# Tuning a nanobody against a DUF6966 protein

The target is a DUF6966 domain-containing protein from Bacteroidota, possibly a single domain of it. The nanobody's site is mostly helical, with a little loop.

Target sequence: MTELQDKLIEELQNLTDLLDKYDVKNWSLTFSKIQKMIDNGDKRGIDSLKNVRGGMGSFTDLVICQINGHRIMKNEEDYANTELIRLGNLVFNTADKLNREINKNSA

Starting nanobody: QVQLQESGGGLVQAGGSLRLSCKASGISFSEYIMTWYRQAPGKERELVALITPSGTIYTVDSVKGRFTISRDNVQNTVYLEMNNLKPEDTAVYYCNAVDFEEATEYWGQGTQVTVSS

Numbering is sequential along each chain. At the start, the nanobody's CDR1 meets target T60 and I85, while CDR2 lies along target T60, D61, V63, E77 and D78. In CDR3, F100 nestles among target R53, F59, T60, G88, N89 and F92.

All structures and binding outcomes here are computer predictions, not measurements. Each mutant is compared with the baseline, the best design so far.

## 1. Y58V

Y58V, in CDR2, is predicted to weaken binding. The tyrosine rests against target V63 and E77 and hydrogen-bonds to D78. Valine probably cannot span that surface, though the mutant has no reliable pose to confirm this.

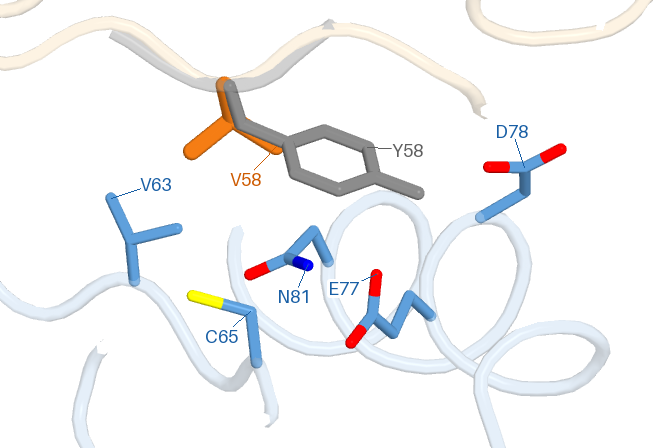
Y58V overlaid on the earlier pose, with the old side chain gray, the new one orange, and target V63, C65, E77, D78 and N81 blue. Here and below, any dashes link polar atoms that lie close in one sampled model; the text follows the consensus of the predictions, so the two can differ.

## 2. S54G and T104S

Pairing S54G in CDR2 with T104S in CDR3 has a positive predicted effect, and both enter the baseline. Glycine gives up serine's side-chain hydrogen bond to target D61 but keeps the backbone one, while position 104 still only grazes target N89. Target D78 trades its contacts with nanobody Y58 and V60 for a backbone hydrogen bond with L47. These shifts do not clearly explain the gain, and neither swap can be credited alone.

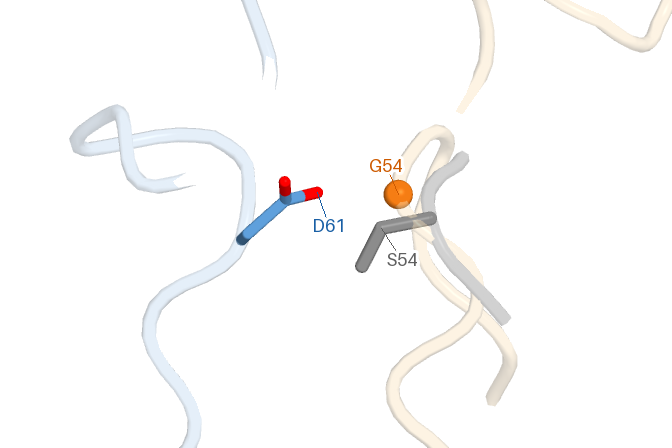
S54G beside target D61.

## 3. Y58I and F100Q

Together, Y58I and F100Q are predicted to weaken binding greatly. The mutant cannot be placed with confidence. It lacks both the ring lying on target V63, C65 and E77 and the ring among F59, G88 and F92, so lost aromatic packing is a plausible cause.

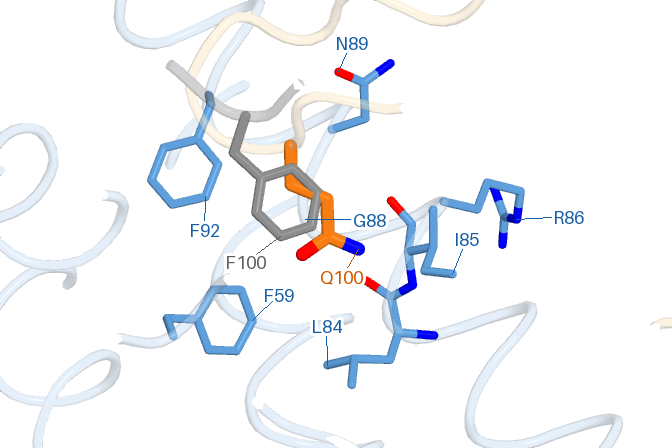
F100Q overlaid on the earlier pose, with target F59, L84, I85, R86, G88, N89 and F92.

## 4. T52I and G54D

For the CDR2 swaps T52I and G54D, the predicted effect is strongly negative. In the baseline, both positions hydrogen-bond to target D61. Isoleucine lacks threonine's hydroxyl, and aspartate would bring negative charge near that carboxylate. Either could hurt, but no dependable pose emerges.

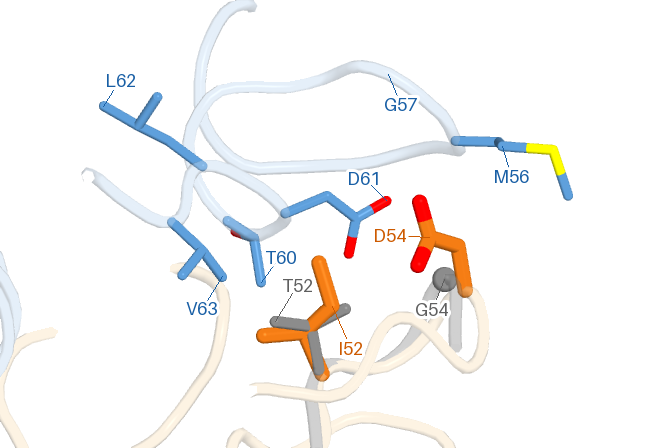
T52I and G54D overlaid on the earlier pose, with target M56, G57, T60, D61, L62 and V63.

## 5. F100W and E101Q

F100W with E101Q, both in CDR3, leaves predicted binding about the same, so the baseline stands. Tryptophan occupies phenylalanine's site, reaching target I85 and hydrogen-bonding to N89, while glutamine stays against target R53. Backbone hydrogen bonds from nanobody L47 to target D78 and from A103 to target N93 disappear, perhaps offsetting the gains.

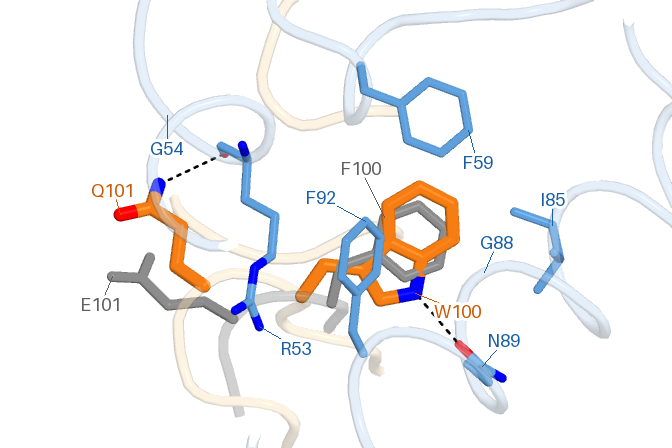
F100W and E101Q among target R53, G54, F59, I85, G88, N89 and F92.

## 6. T56I

T56I, in CDR2, is predicted to strengthen binding greatly and joins the baseline. Threonine touches target V63, whereas isoleucine lies against both V63 and D61. A larger, nonpolar side chain probably covers this patch better, since even an aspartate offers carbon atoms to pack against.

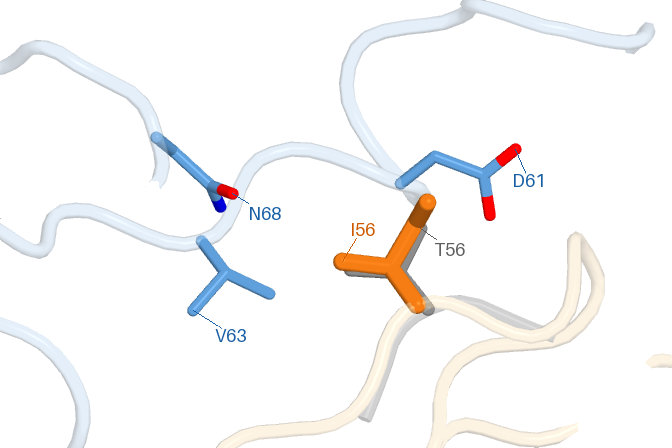
T56I with target D61, V63 and N68.

## 7. S104T

Restoring threonine with S104T makes little predicted difference, and serine stays. Either residue merely brushes target N89. This suggests that S54G supplied the gain in mutant 2, although the background has since changed.

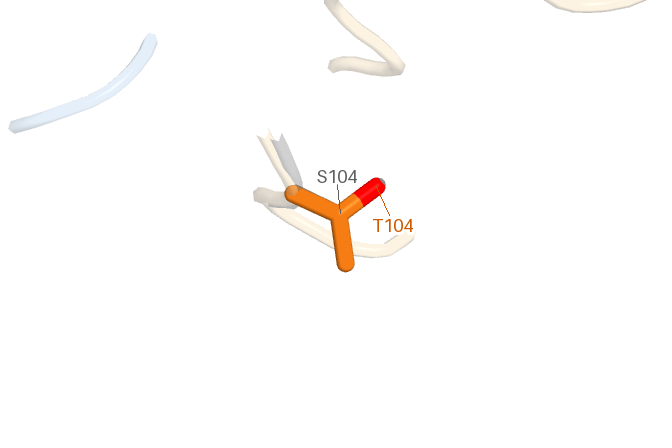
S104T, with no target residue close enough to draw.

## 8. I33V

The CDR1 swap I33V has a strongly negative predicted effect. Isoleucine bridges target T60 and I85, but valine, a carbon shorter, reaches only I85. The shorter reach may leave a costly gap in the packing.

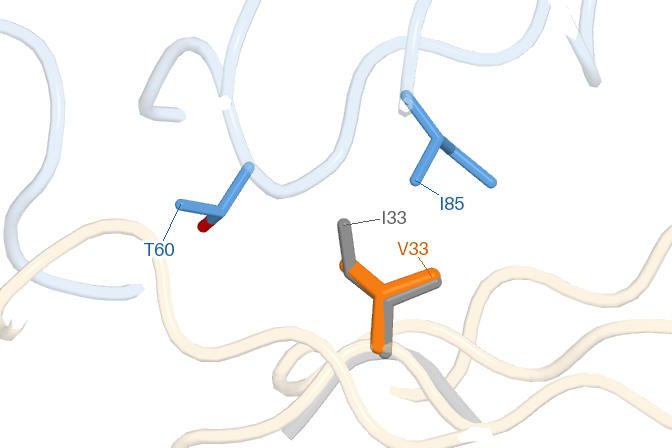
I33V with target T60 and I85.

## 9. E101Q and A103G

E101Q and A103G, in CDR3, are predicted to strengthen binding, and both are carried forward. Glutamine stays against target R53 without the earlier backbone hydrogen bond. Glycine gives up packing on target F92 and N93, keeps the backbone bond to N93 and adds another to N89.

Elsewhere, nanobody Y58 and V60 regain target D78, and an unfavorable approach of nanobody E46 to that like charge disappears. Nanobody L47 loses its bond to D78, and I33 leaves target T60, so that contact alone cannot explain mutant 8. Removing alanine's methyl may let the nanobody settle differently, but the swaps are not separated here.

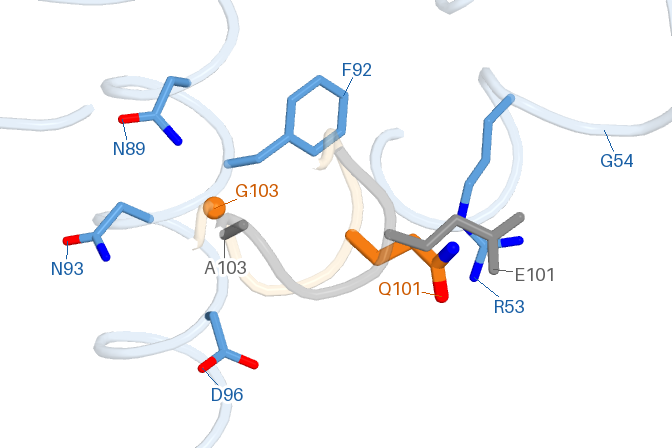
A103G and E101Q with target R53, G54, N89, F92, N93 and D96.

## 10. I56K and Y58R

The predicted effect of I56K with Y58R is strongly negative. Both original CDR2 residues lean on target V63, and the tyrosine hydrogen-bonds to D78. Positive charges might seem suited to target D61, E77 and D78, yet the mutant finds no convincing pose. Flexible, charged chains may be poor substitutes for the packing around V63.

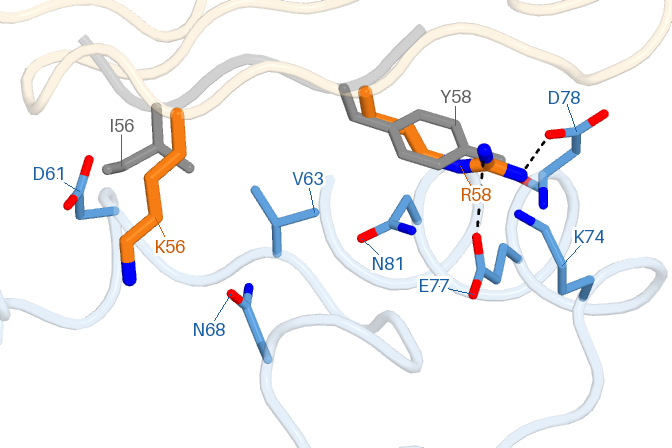
Y58R and I56K with target D61, V63, N68, K74, E77, D78 and N81.

## 11. G103A and S104T

Reverting two CDR3 positions with G103A and S104T is predicted to weaken binding. Alanine touches target F92 and N93 again, but this stretch loses its backbone hydrogen bonds to N89 and N93. Target D78 also loses nanobody Y58 and V60 and again lies near E46. Since S104T alone was neutral earlier, losing glycine is the likelier cause.

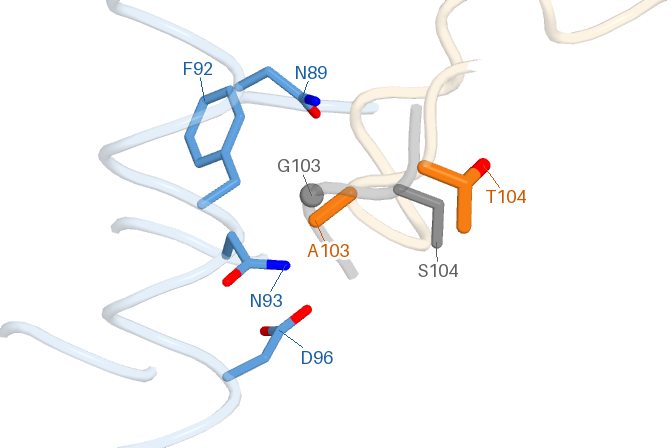
G103A and S104T with target N89, F92, N93 and D96.

## 12. D99N

D99N, in CDR3, is predicted to weaken binding sharply. Aspartate only skims target N89, and asparagine makes no lasting contact, so direct interactions explain little. Nanobody E102 loses target D96 and G103 loses its bond to target N89, hinting at an altered loop, although I33 regains target T60.

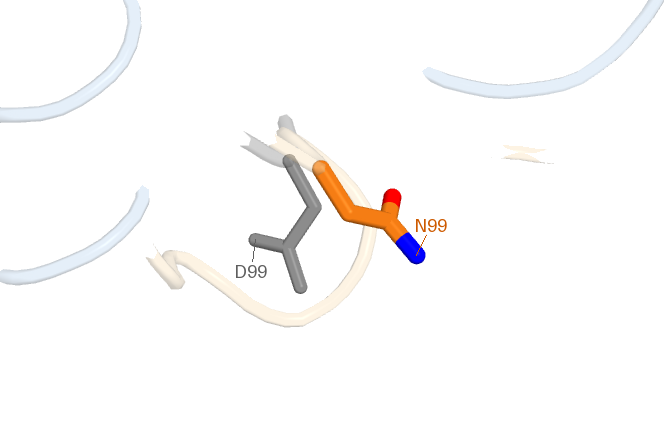
D99N, with no target residue near enough to show.

## 13. F100L

On its own, F100L has a strongly negative predicted effect. Leucine touches the same target residues, F59, T60, G88, N89 and F92, and even adds a backbone hydrogen bond to R53. However, nanobody G103 and S104 lose their backbone bonds to target N89, and E102 leaves target D96. A broad aromatic ring may fill this site and support CDR3 better than leucine can.

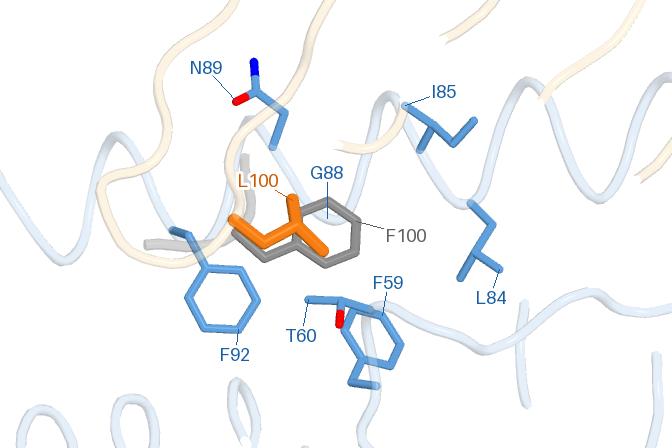
F100L among target F59, T60, L84, I85, G88, N89 and F92.

## 14. F100L and G103F

Combining F100L with G103F is predicted to weaken binding greatly. No trustworthy pose results. Phenylalanine may crowd the place where G103 approaches target N89 and N93, but F100L is already damaging alone, so the cost of G103F is unknown.

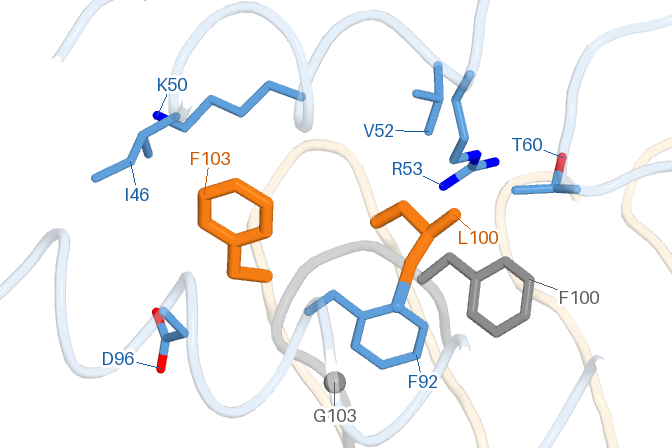
F100L and G103F with target I46, K50, V52, R53, T60, F92 and D96.

## 15. Y58F

With Y58F, predicted binding is essentially unchanged, and tyrosine is retained. Phenylalanine loses the hydrogen bonds to target D78 but lies against V63, C65 and E77, while nanobody F100 gains a backbone bond to target R53. Set beside Y58V, this suggests that the ring matters more than its hydroxyl.

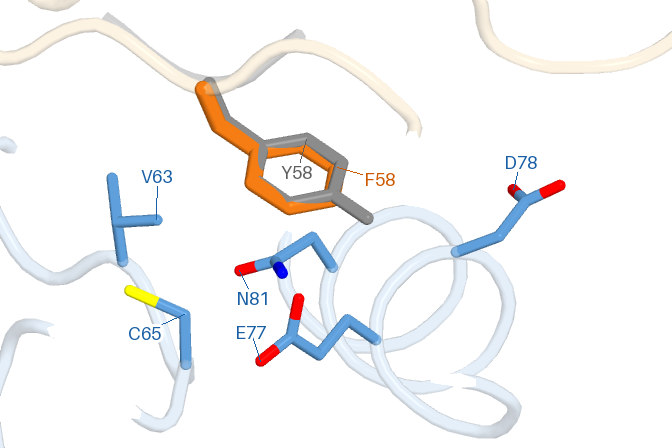
Y58F with target V63, C65, E77, D78 and N81.

## 16. Y32L

The predicted effect of Y32L, in CDR1, is positive, making this mutant the baseline. Neither residue steadily touches the target, so the benefit is probably indirect. Nanobody I33 regains target T60, and F100 adds packing against target I85 and a backbone hydrogen bond to R53. In exchange, Q101 and E102 lose packing on target R53 and D96 respectively, and G103 loses its bond to target N89.

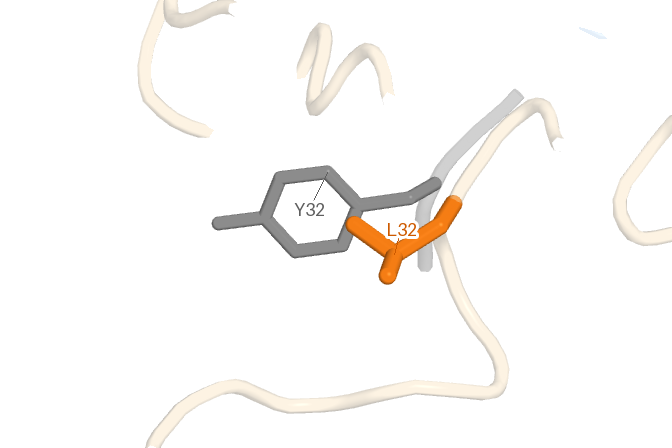
Y32L, with no target residue close enough to draw.

## 17. D99N

On this baseline, D99N is predicted to be roughly neutral and is not kept. Both residues barely reach target N89. The contacts of nanobody E102 and G103 that mutant 12 lost are already absent, which may explain why the same swap now costs so little.

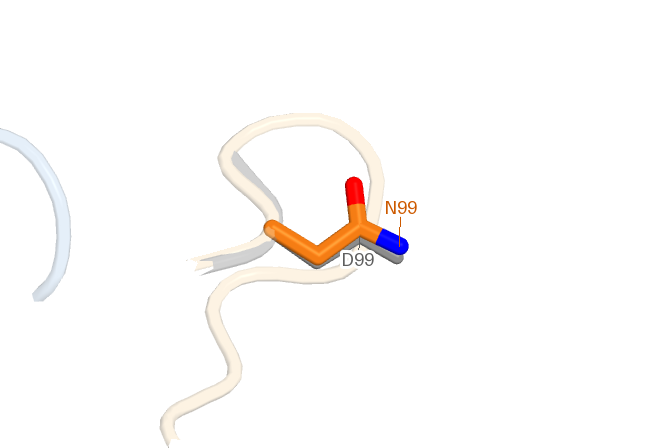
D99N, without any target residue near enough to show.

## What this target wants

The best design is mutant 16, carrying Y32L, S54G, T56I, E101Q, A103G and T104S. It is predicted to bind far more strongly than the starting nanobody, with a confidently modelled interface.

Final nanobody: QVQLQESGGGLVQAGGSLRLSCKASGISFSELIMTWYRQAPGKERELVALITPGGIIYTVDSVKGRFTISRDNVQNTVYLEMNNLKPEDTAVYYCNAVDFQEGSEYWGQGTQVTVSS

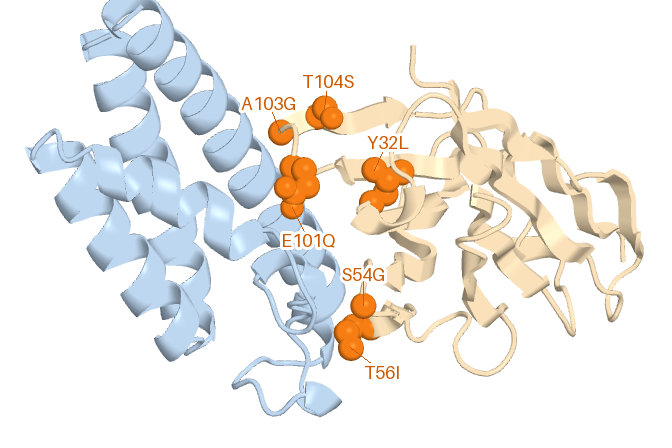
The final complex, with the target pale blue, the nanobody pale orange and side chains that differ from the start as orange spheres.

The predictions favor aromatic rings at nanobody position 100, among target F59, G88 and F92, and at position 58, against target V63 and E77. They favor isoleucine at 33, bridging target T60 and I85, and at 56, covering target D61 and V63.

Hydrogen bonds complete the interface. Nanobody T52 and the backbone at G54 engage target D61, Q101 engages target R53, and the small G103 and S104 make backbone bonds to target N93 and N89. Just outside the interface, leucine is preferred to tyrosine at nanobody position 32.

The predictions argue against shortening nanobody I33 or replacing either aromatic ring with a nonaromatic side chain. Adding charge to CDR2 also fares poorly, though it appears only in paired swaps. Nanobody D99 is best left alone, since its importance depends on the rest of the sequence.